# Design review: a minibinder against an Acinetobacter DUF7079 protein

The target was a DUF7079 domain-containing protein from Acinetobacter.

Target sequence: METNMNIEDLWFSLSDLFVDNEIDCKLIADQILDYDAETIEFHLFYNVAPVCSLNLEQMIPTIWAGFSKDELIKDIQVRGISSRNQITWKKKLAAKLYKFKYRKDWELLKSFLKDK

Starting binder sequence: MSEREAREYRRFSSKILDDLYQEAYHAFKGAVQRGESEEVLDAIFEEMLRKRDELVAEYGLDPEVVEYFLRKLVRIYEAFKMQNRLLNQ

Predicted complex (target, then binder):
Amino acid sequence: METNMNIEDLWFSLSDLFVDNEIDCKLIADQILDYDAETIEFHLFYNVAPVCSLNLEQMIPTIWAGFSKDELIKDIQVRGISSRNQITWKKKLAAKLYKFKYRKDWELLKSFLKDK
Amino acid sequence: MSEREAREYRRFSSKILDDLYQEAYHAFKGAVQRGESEEVLDAIFEEMLRKRDELVAEYGLDPEVVEYFLRKLVRIYEAFKMQNRLLNQ
């Protein structure tokens, strides 16, 4: 059961992984220490990456520099918030692709979570 | 300060500055949508720096978080200036 009442803060913190400038995985990890790694991994690859990675492939400059929290939340909601018990095959395939594409960033982020 | 207290302080600092970041993002986006001059975008940036300084003075925010906020603010400021040039000039 997800006990953190600010899952939207988790999504926003994770969105910083998808800017094309300097990323500080230690600071990101510090913001999300209330969550276990399995929860972080699920939301990263099933909810956040699908909306943030797609925007990096388009010619929308502001998306590449950073994300608005309220717009990120809206985009996740429009796509459909993913839950562990209702994952379509398309979402599973997409998550596998994102896990491959962003595996170095995830492993670095995860390393700062394990230090706790 | 304990490790737990330090982490809570950083998270508190992040939440405070995330609110300012949201304000900045929407101010820049609105200015670009209205076709405002680049000088208006510069003024928004300067106002956000003043508000950051006020929040640091009021709460004593974690310097590492403040630096991270500044990096994010600069990124969107430059991106919205580029977007403004492409769309309105």

Every structure and binding outcome here is a prediction, with no experimental measurement behind it.

## Contacts along helices 1 and 3

The first design combined Arg7→Gln, Asp18→Pro and Gln22→Arg in binder helix 1 with Ala79→Met in helix 3. In the starting binder, the initial reference, Arg7 had rested on target Leu33, Asp18 on target Phe12, Gln22 on target Ser68 and Lys69, and Ala79 on target Thr62. Computed binding went down sharply, and no reliable pose emerged. Proline may have disrupted the helix, though its effect was not isolated.

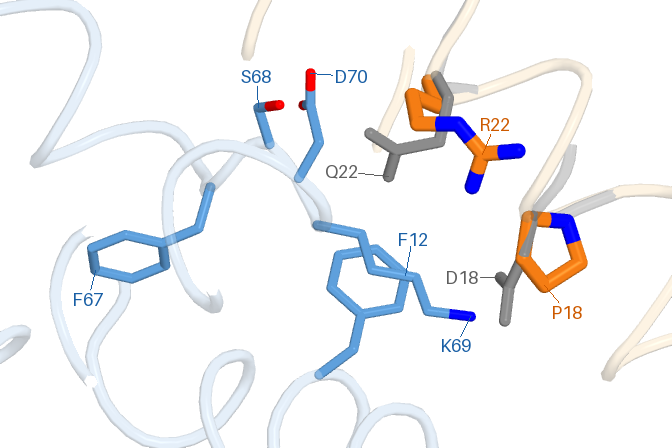
Gln22→Arg and Asp18→Pro overlaid on the reference pose near target Phe12, Ser68 and Lys69, with old side chains gray, new ones orange and target residues blue. Dashes in these pictures mark polar contacts in a single prediction; some don't hold up in repeat predictions, and the text doesn't count them.

Arg75→Trp replaced a helix 3 residue that lay against target Asn21 and Ala65 and hydrogen-bonded to the latter's backbone. The result was a large fall in computed binding. The binder could not be placed with confidence, perhaps because a rigid indole fitted poorly where a flexible, polar chain had reached.

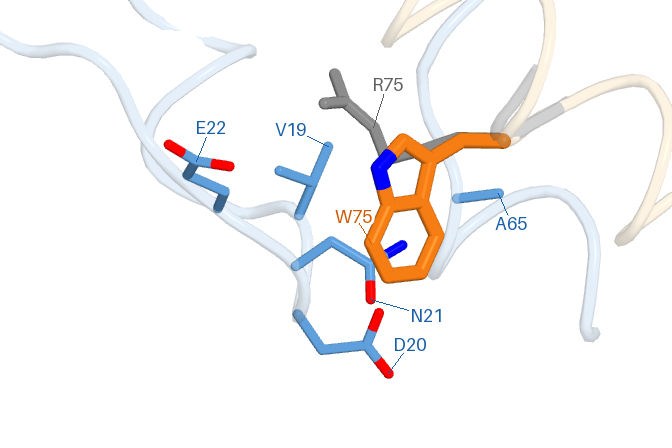
Arg75→Trp overlaid on the reference pose near target Asn21 and Ala65.

In helix 1, Arg10→Asn changed a residue that formed a salt bridge with target Asp30 but also sat near the positive target Lys26. Computed binding held about level, and the reference stayed. Asn10 still touched target Asp30; losing an attraction and a repulsion together may have balanced out.

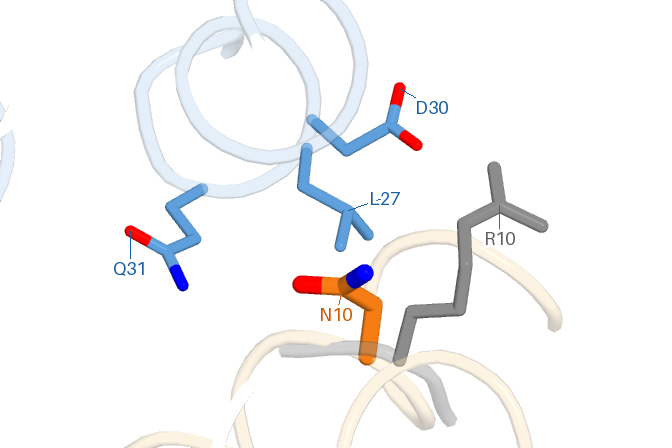
Arg10→Asn beside target Leu27, Asp30 and Gln31.

Arg11→Gln, Gln22→Ile, Glu64→Tyr and Gln83→Leu came together. In helix 1, Arg11 had paired with target Asp34 and Gln22 had hydrogen-bonded to the target Lys69 backbone; in helix 3, Glu64 had grazed target Leu27 and Gln83 had met target Thr62. Computed binding dropped steeply, leaving no dependable pose. Removing the charge at 11 and the hydrogen-bonding group at 22 could both have contributed.

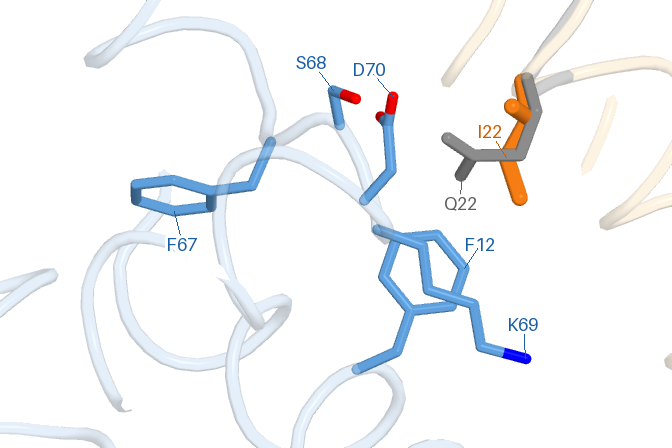
Gln22→Ile overlaid on the reference pose near target Ser68, Lys69 and Asp70.

## The body of helix 3 and the patch around target Phe67

Val66→Thr altered a helix 3 position with no consistent target contact. Computed binding went up, and this design became the reference. Thr66 also stayed off the target. Elsewhere, binder Arg7 and Tyr25 gained packing against target Asp30 and Glu71 respectively, while binder Arg71 lost its salt bridge to target Asp24. The helices may have shifted subtly, but the contacts did not clearly explain the gain.

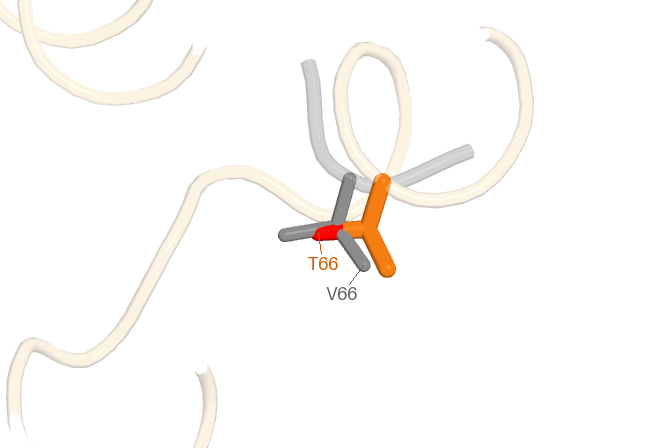
Val66→Thr, with no target residue near enough to draw.

The next design carried Arg10→Gln, Tyr25→His, Phe80→Leu and Leu86→Ile. Arg10 had paired with target Asp30, while Tyr25 in helix 1 had covered target Phe67, Ser68 and Glu71, hydrogen-bonding to the glutamate. The two helix 3 residues had no persistent contacts. Computed binding fell far below the reference, and the pose was uncertain. Histidine's shorter reach was one plausible cause among the four changes.

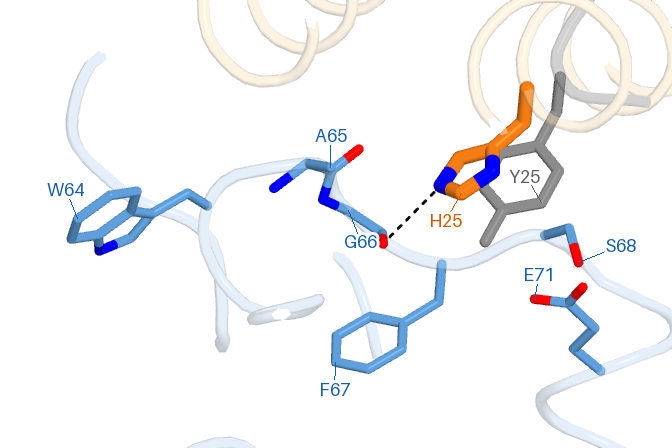
Tyr25→His near target Phe67, Ser68 and Glu71.

Gln22→Glu put a charge on the residue that lay against target Ser68 and Lys69 and bonded to the lysine's backbone. This raised computed binding, and Glu22 joined Thr66 in the reference. It kept the old contacts and added hydrogen bonds to target Ser68 and the target Asp70 backbone. A carboxylate suits the exposed backbone NH groups at the start of a helix, which probably outweighed repulsion from the nearby aspartate side chain.

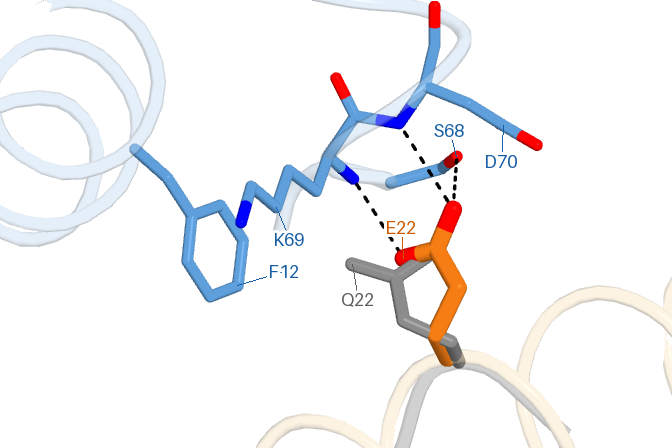
Gln22→Glu beside target Ser68, Lys69 and Asp70.

Next door, Tyr21→Asn replaced a ring that sat against target Phe12 and Phe67 and hydrogen-bonded to the latter's backbone. Computed binding went down by a wide margin. Asn21 made no lasting contact, and binder Tyr25 also came away from target Phe67. The small amide apparently could neither cover the aromatic patch nor reach the backbone.

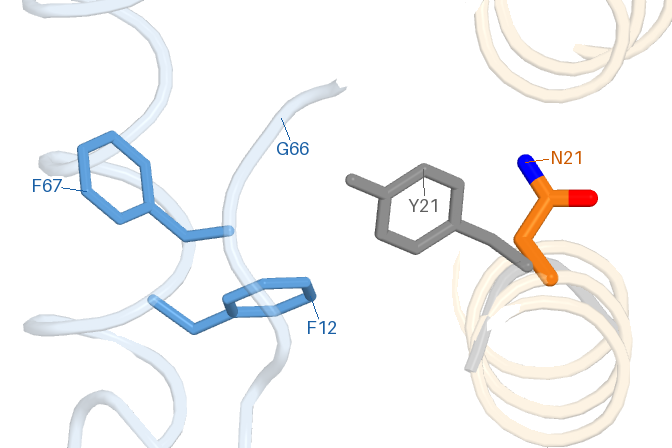
Tyr21→Asn near target Phe12, Gly66 and Phe67.

## The edge at target Thr62 and the central contacts

Tyr9→Arg in helix 1, Tyr59→His in helix 2, Asp62→Ser in a loop and Phe80→Trp in helix 3 changed four binder residues without stable target contacts. Computed binding rose, and all four were carried into the reference. Only Trp80 reached the target, at Thr62. Binder Met82 also gained contact with target Pro61, and binder Arg11 a hydrogen bond to the target Asp30 backbone. The larger ring may have helped, as may a more positive charge against an acidic target, but no mutation could be credited alone.

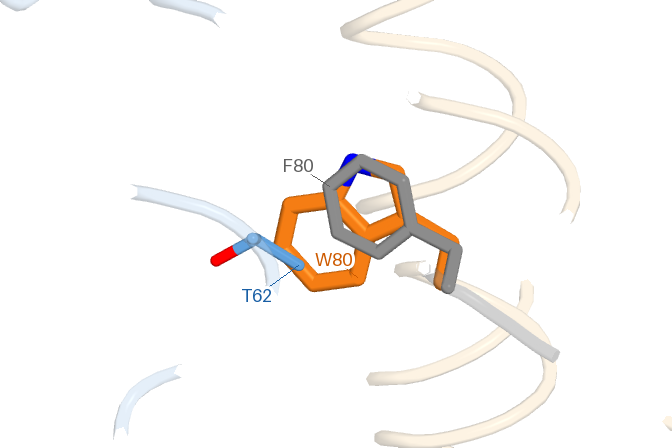
Phe80→Trp beside target Thr62.

Another design joined Glu22→Asp, His26→Phe, Arg71→Asn and Gln83→Glu. In helix 1, Glu22 had bonded to target residues Ser68 through Asp70, and His26 to that same serine. Arg71 had no regular partner, and Gln83 only brushed target Pro61 and Thr62. A large drop in computed binding followed. Asp22 kept the glutamate's contacts, Asn71 and Glu83 contributed little, and Phe26 lay on target Ser68, Asp70 and Glu71 without a hydrogen bond. Binder Tyr25 also lost target Phe67. A nonpolar ring may have suited that polar surface poorly, though the cause remained unresolved.

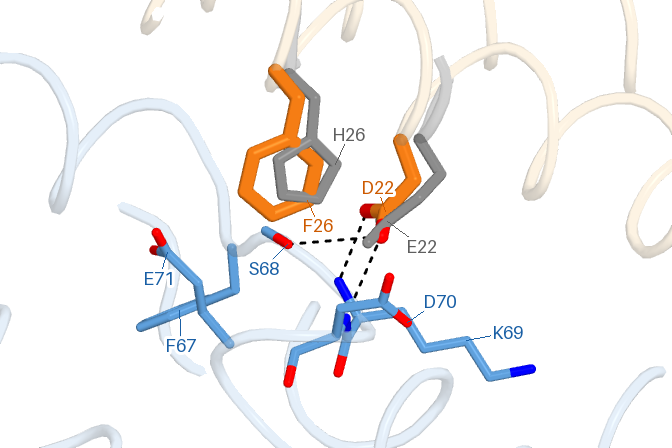
Glu22→Asp and His26→Phe near target Ser68, Lys69, Asp70 and Glu71.

Glu22→Asn, Phe28→Leu, Tyr68→Trp and Trp80→Phe spanned both contact helices. Glu22 had held its hydrogen-bond network, Phe28 had no sustained contact, and Trp80 had leaned on target Thr62. Binder Tyr68 had hydrogen-bonded to target Asp16 while touching target Asp24 and Leu27. Computed binding sank substantially. Asn22 retained only the bond to the target Lys69 backbone, Trp68 kept only target Leu27, and Phe80 disengaged. The loss probably reflected several sites weakening at once.

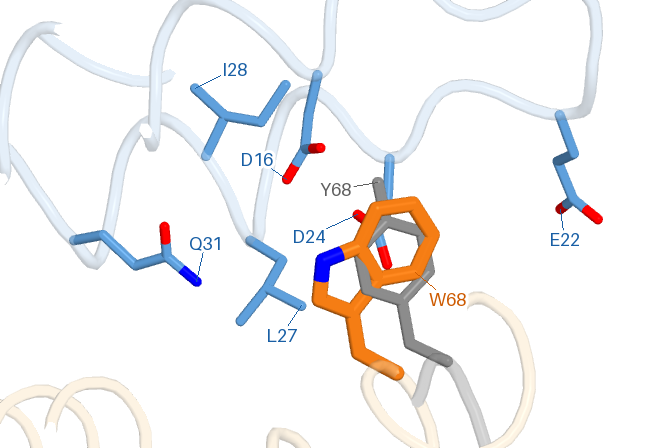
Tyr68→Trp near target Asp16, Asp24 and Leu27.

## The target's aspartates and aromatic patch

Lys72→Tyr exchanged the helix 3 residue that formed a salt bridge with target Asp16. Computed binding went down. Tyr72 settled against target Asp16 and Val19, but that packing seemingly did not repay the lost charge pair.

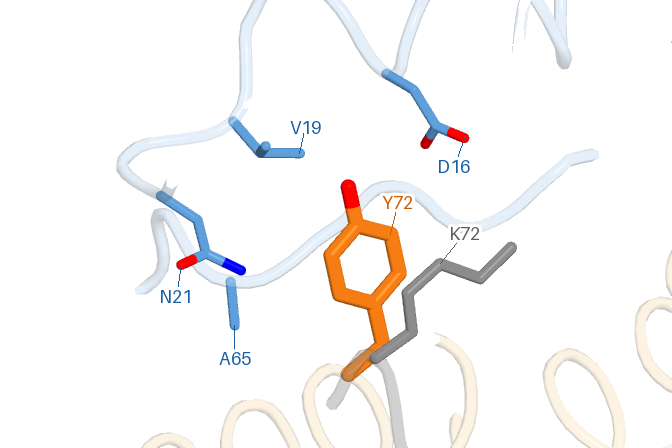
Lys72→Tyr beside target Asp16 and Val19.

Arg11→Ser shortened a side chain that bridged to target Asp34 and both touched target Asp30 and bonded to its backbone. The mutation lowered computed binding. Ser11 scarcely reached target Asp30, and binder Ser14 lost its hydrogen bond to target Gln31. Both length and positive charge likely mattered against these acidic residues.

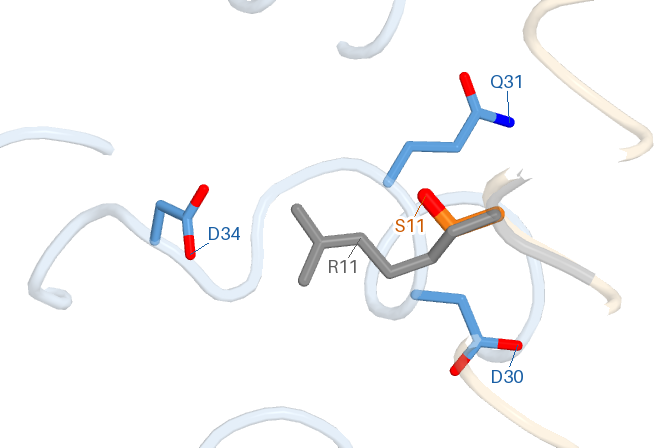
Arg11→Ser near target Asp30, Gln31 and Asp34.

Tyr21→Glu revisited the binder ring that covered target Phe12 and Phe67. Computed binding declined. Glu21 made only glancing contact with the two phenylalanines. Together with the asparagine result, this suggested that a polar group could not substitute for tyrosine's broad ring and well-placed hydroxyl.

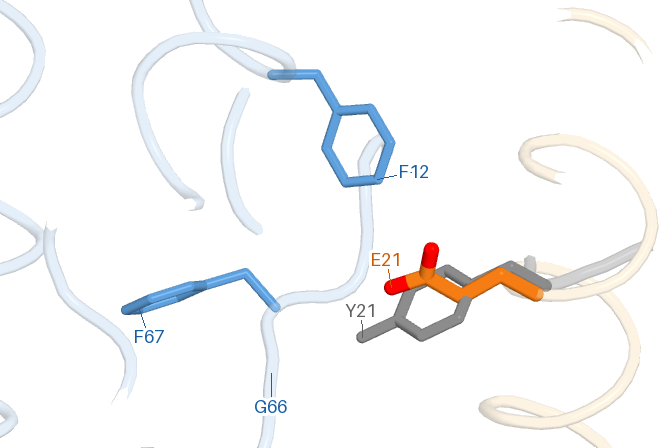
Tyr21→Glu near target Phe12, Gly66 and Phe67.

Tyr25→Arg was combined with Val65→Ile, Lys72→Ile and Arg75→Leu in helix 3. Tyr25 had engaged target Phe67, Ser68 and Glu71, Val65 had skimmed target Leu27, Lys72 had paired with target Asp16, and Arg75 had touched target Asn21. Computed binding went down heavily, with no trustworthy pose to inspect. Positions 72 and 75 had each been sensitive alone, so the loss need not have come from position 25.

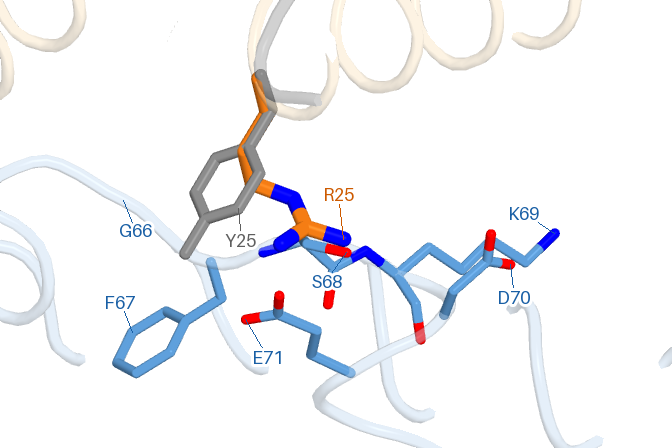
Tyr25→Arg overlaid on the reference pose near target Phe67, Ser68 and Glu71.

## Helix 1 opposite target Asp30 and Gln31

Arg10→Tyr placed a ring where arginine had paired with target Asp30, close to target Lys26. Computed binding was essentially unchanged, so the reference kept Arg10. Tyr10 lay against target Asp30 and Gln31; binder Arg7 gained a salt bridge to target Asp34, while binder Arg11 lost its hold on target Asp30. As with asparagine, the salt bridge from position 10 appeared dispensable.

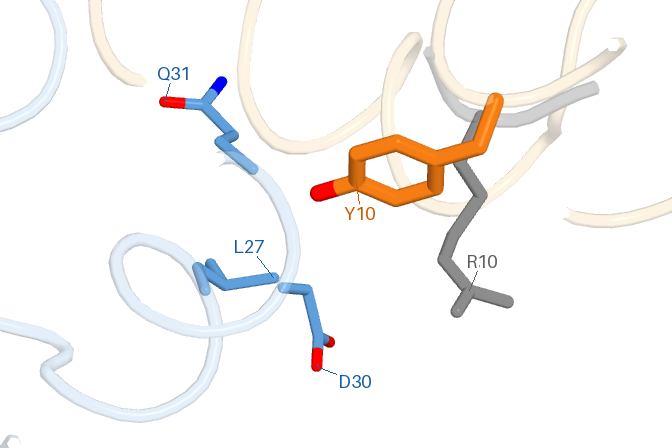
Arg10→Tyr near target Leu27, Asp30 and Gln31, with the old binder overlaid on the new pose.

Ser14→Lys lengthened a residue that touched and hydrogen-bonded to target Gln31. Computed binding stayed about where it was, and the mutation was not kept. Lys14 preserved the packing without the hydrogen bond, while binder Arg75, Trp80 and Met82 lost contacts. That bond therefore seemed to contribute little, unless the added charge offset its loss.

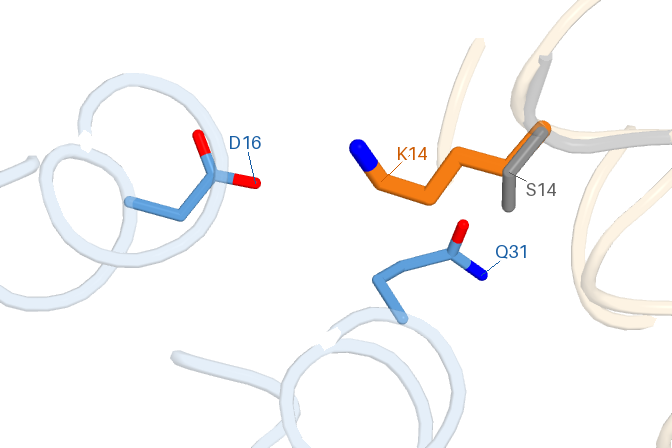
Ser14→Lys near target Asp16 and Gln31.

## The interface as a whole

The best design carried Tyr9→Arg, Gln22→Glu, Tyr59→His, Asp62→Ser, Val66→Thr and Phe80→Trp. Its computed binding was far above that of the starting binder, and its interface was predicted with confidence.

Final binder sequence: MSEREARERRRFSSKILDDLYEEAYHAFKGAVQRGESEEVLDAIFEEMLRKRDELVAEHGLSPEVTEYFLRKLVRIYEAWKMQNRLLNQ

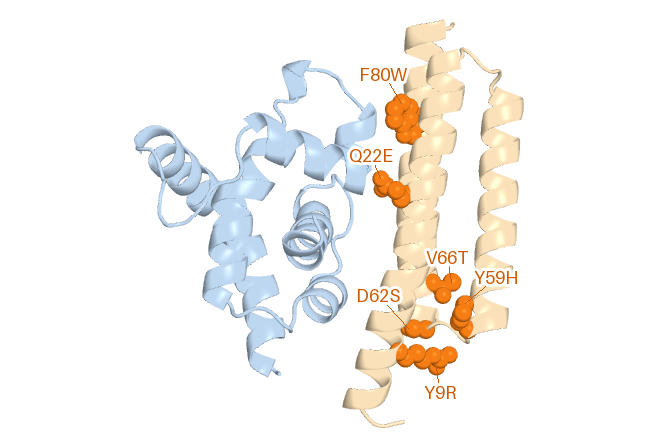
The final complex, with the target pale blue, the binder pale orange and side chains that differ from the start as orange spheres.

On binder helix 1, the predictions favored tyrosine at 21 against target Phe12 and Phe67, glutamate at 22 to accept hydrogen bonds from target Ser68 through Asp70, and a long positive side chain at 11 for target Asp30 and Asp34. On helix 3, they favored lysine at 72 opposite target Asp16, arginine over tryptophan at 75 beside target Asn21, and threonine at the noncontacting position 66. Binder Tyr25, His26, Tyr68 and Trp80 also looked worth keeping, although that evidence came only from combined mutations.

Binder positions 10 and 14 tolerated the single substitutions tried. The predictions argued against replacing the ring at 21 with a smaller polar group, giving up the salt bridges at 11 and 72, or putting a bulky ring at 75. With less certainty, they also disfavored proline within helix 1 and nonpolar side chains in place of the hydrogen-bonding residues facing target Ser68.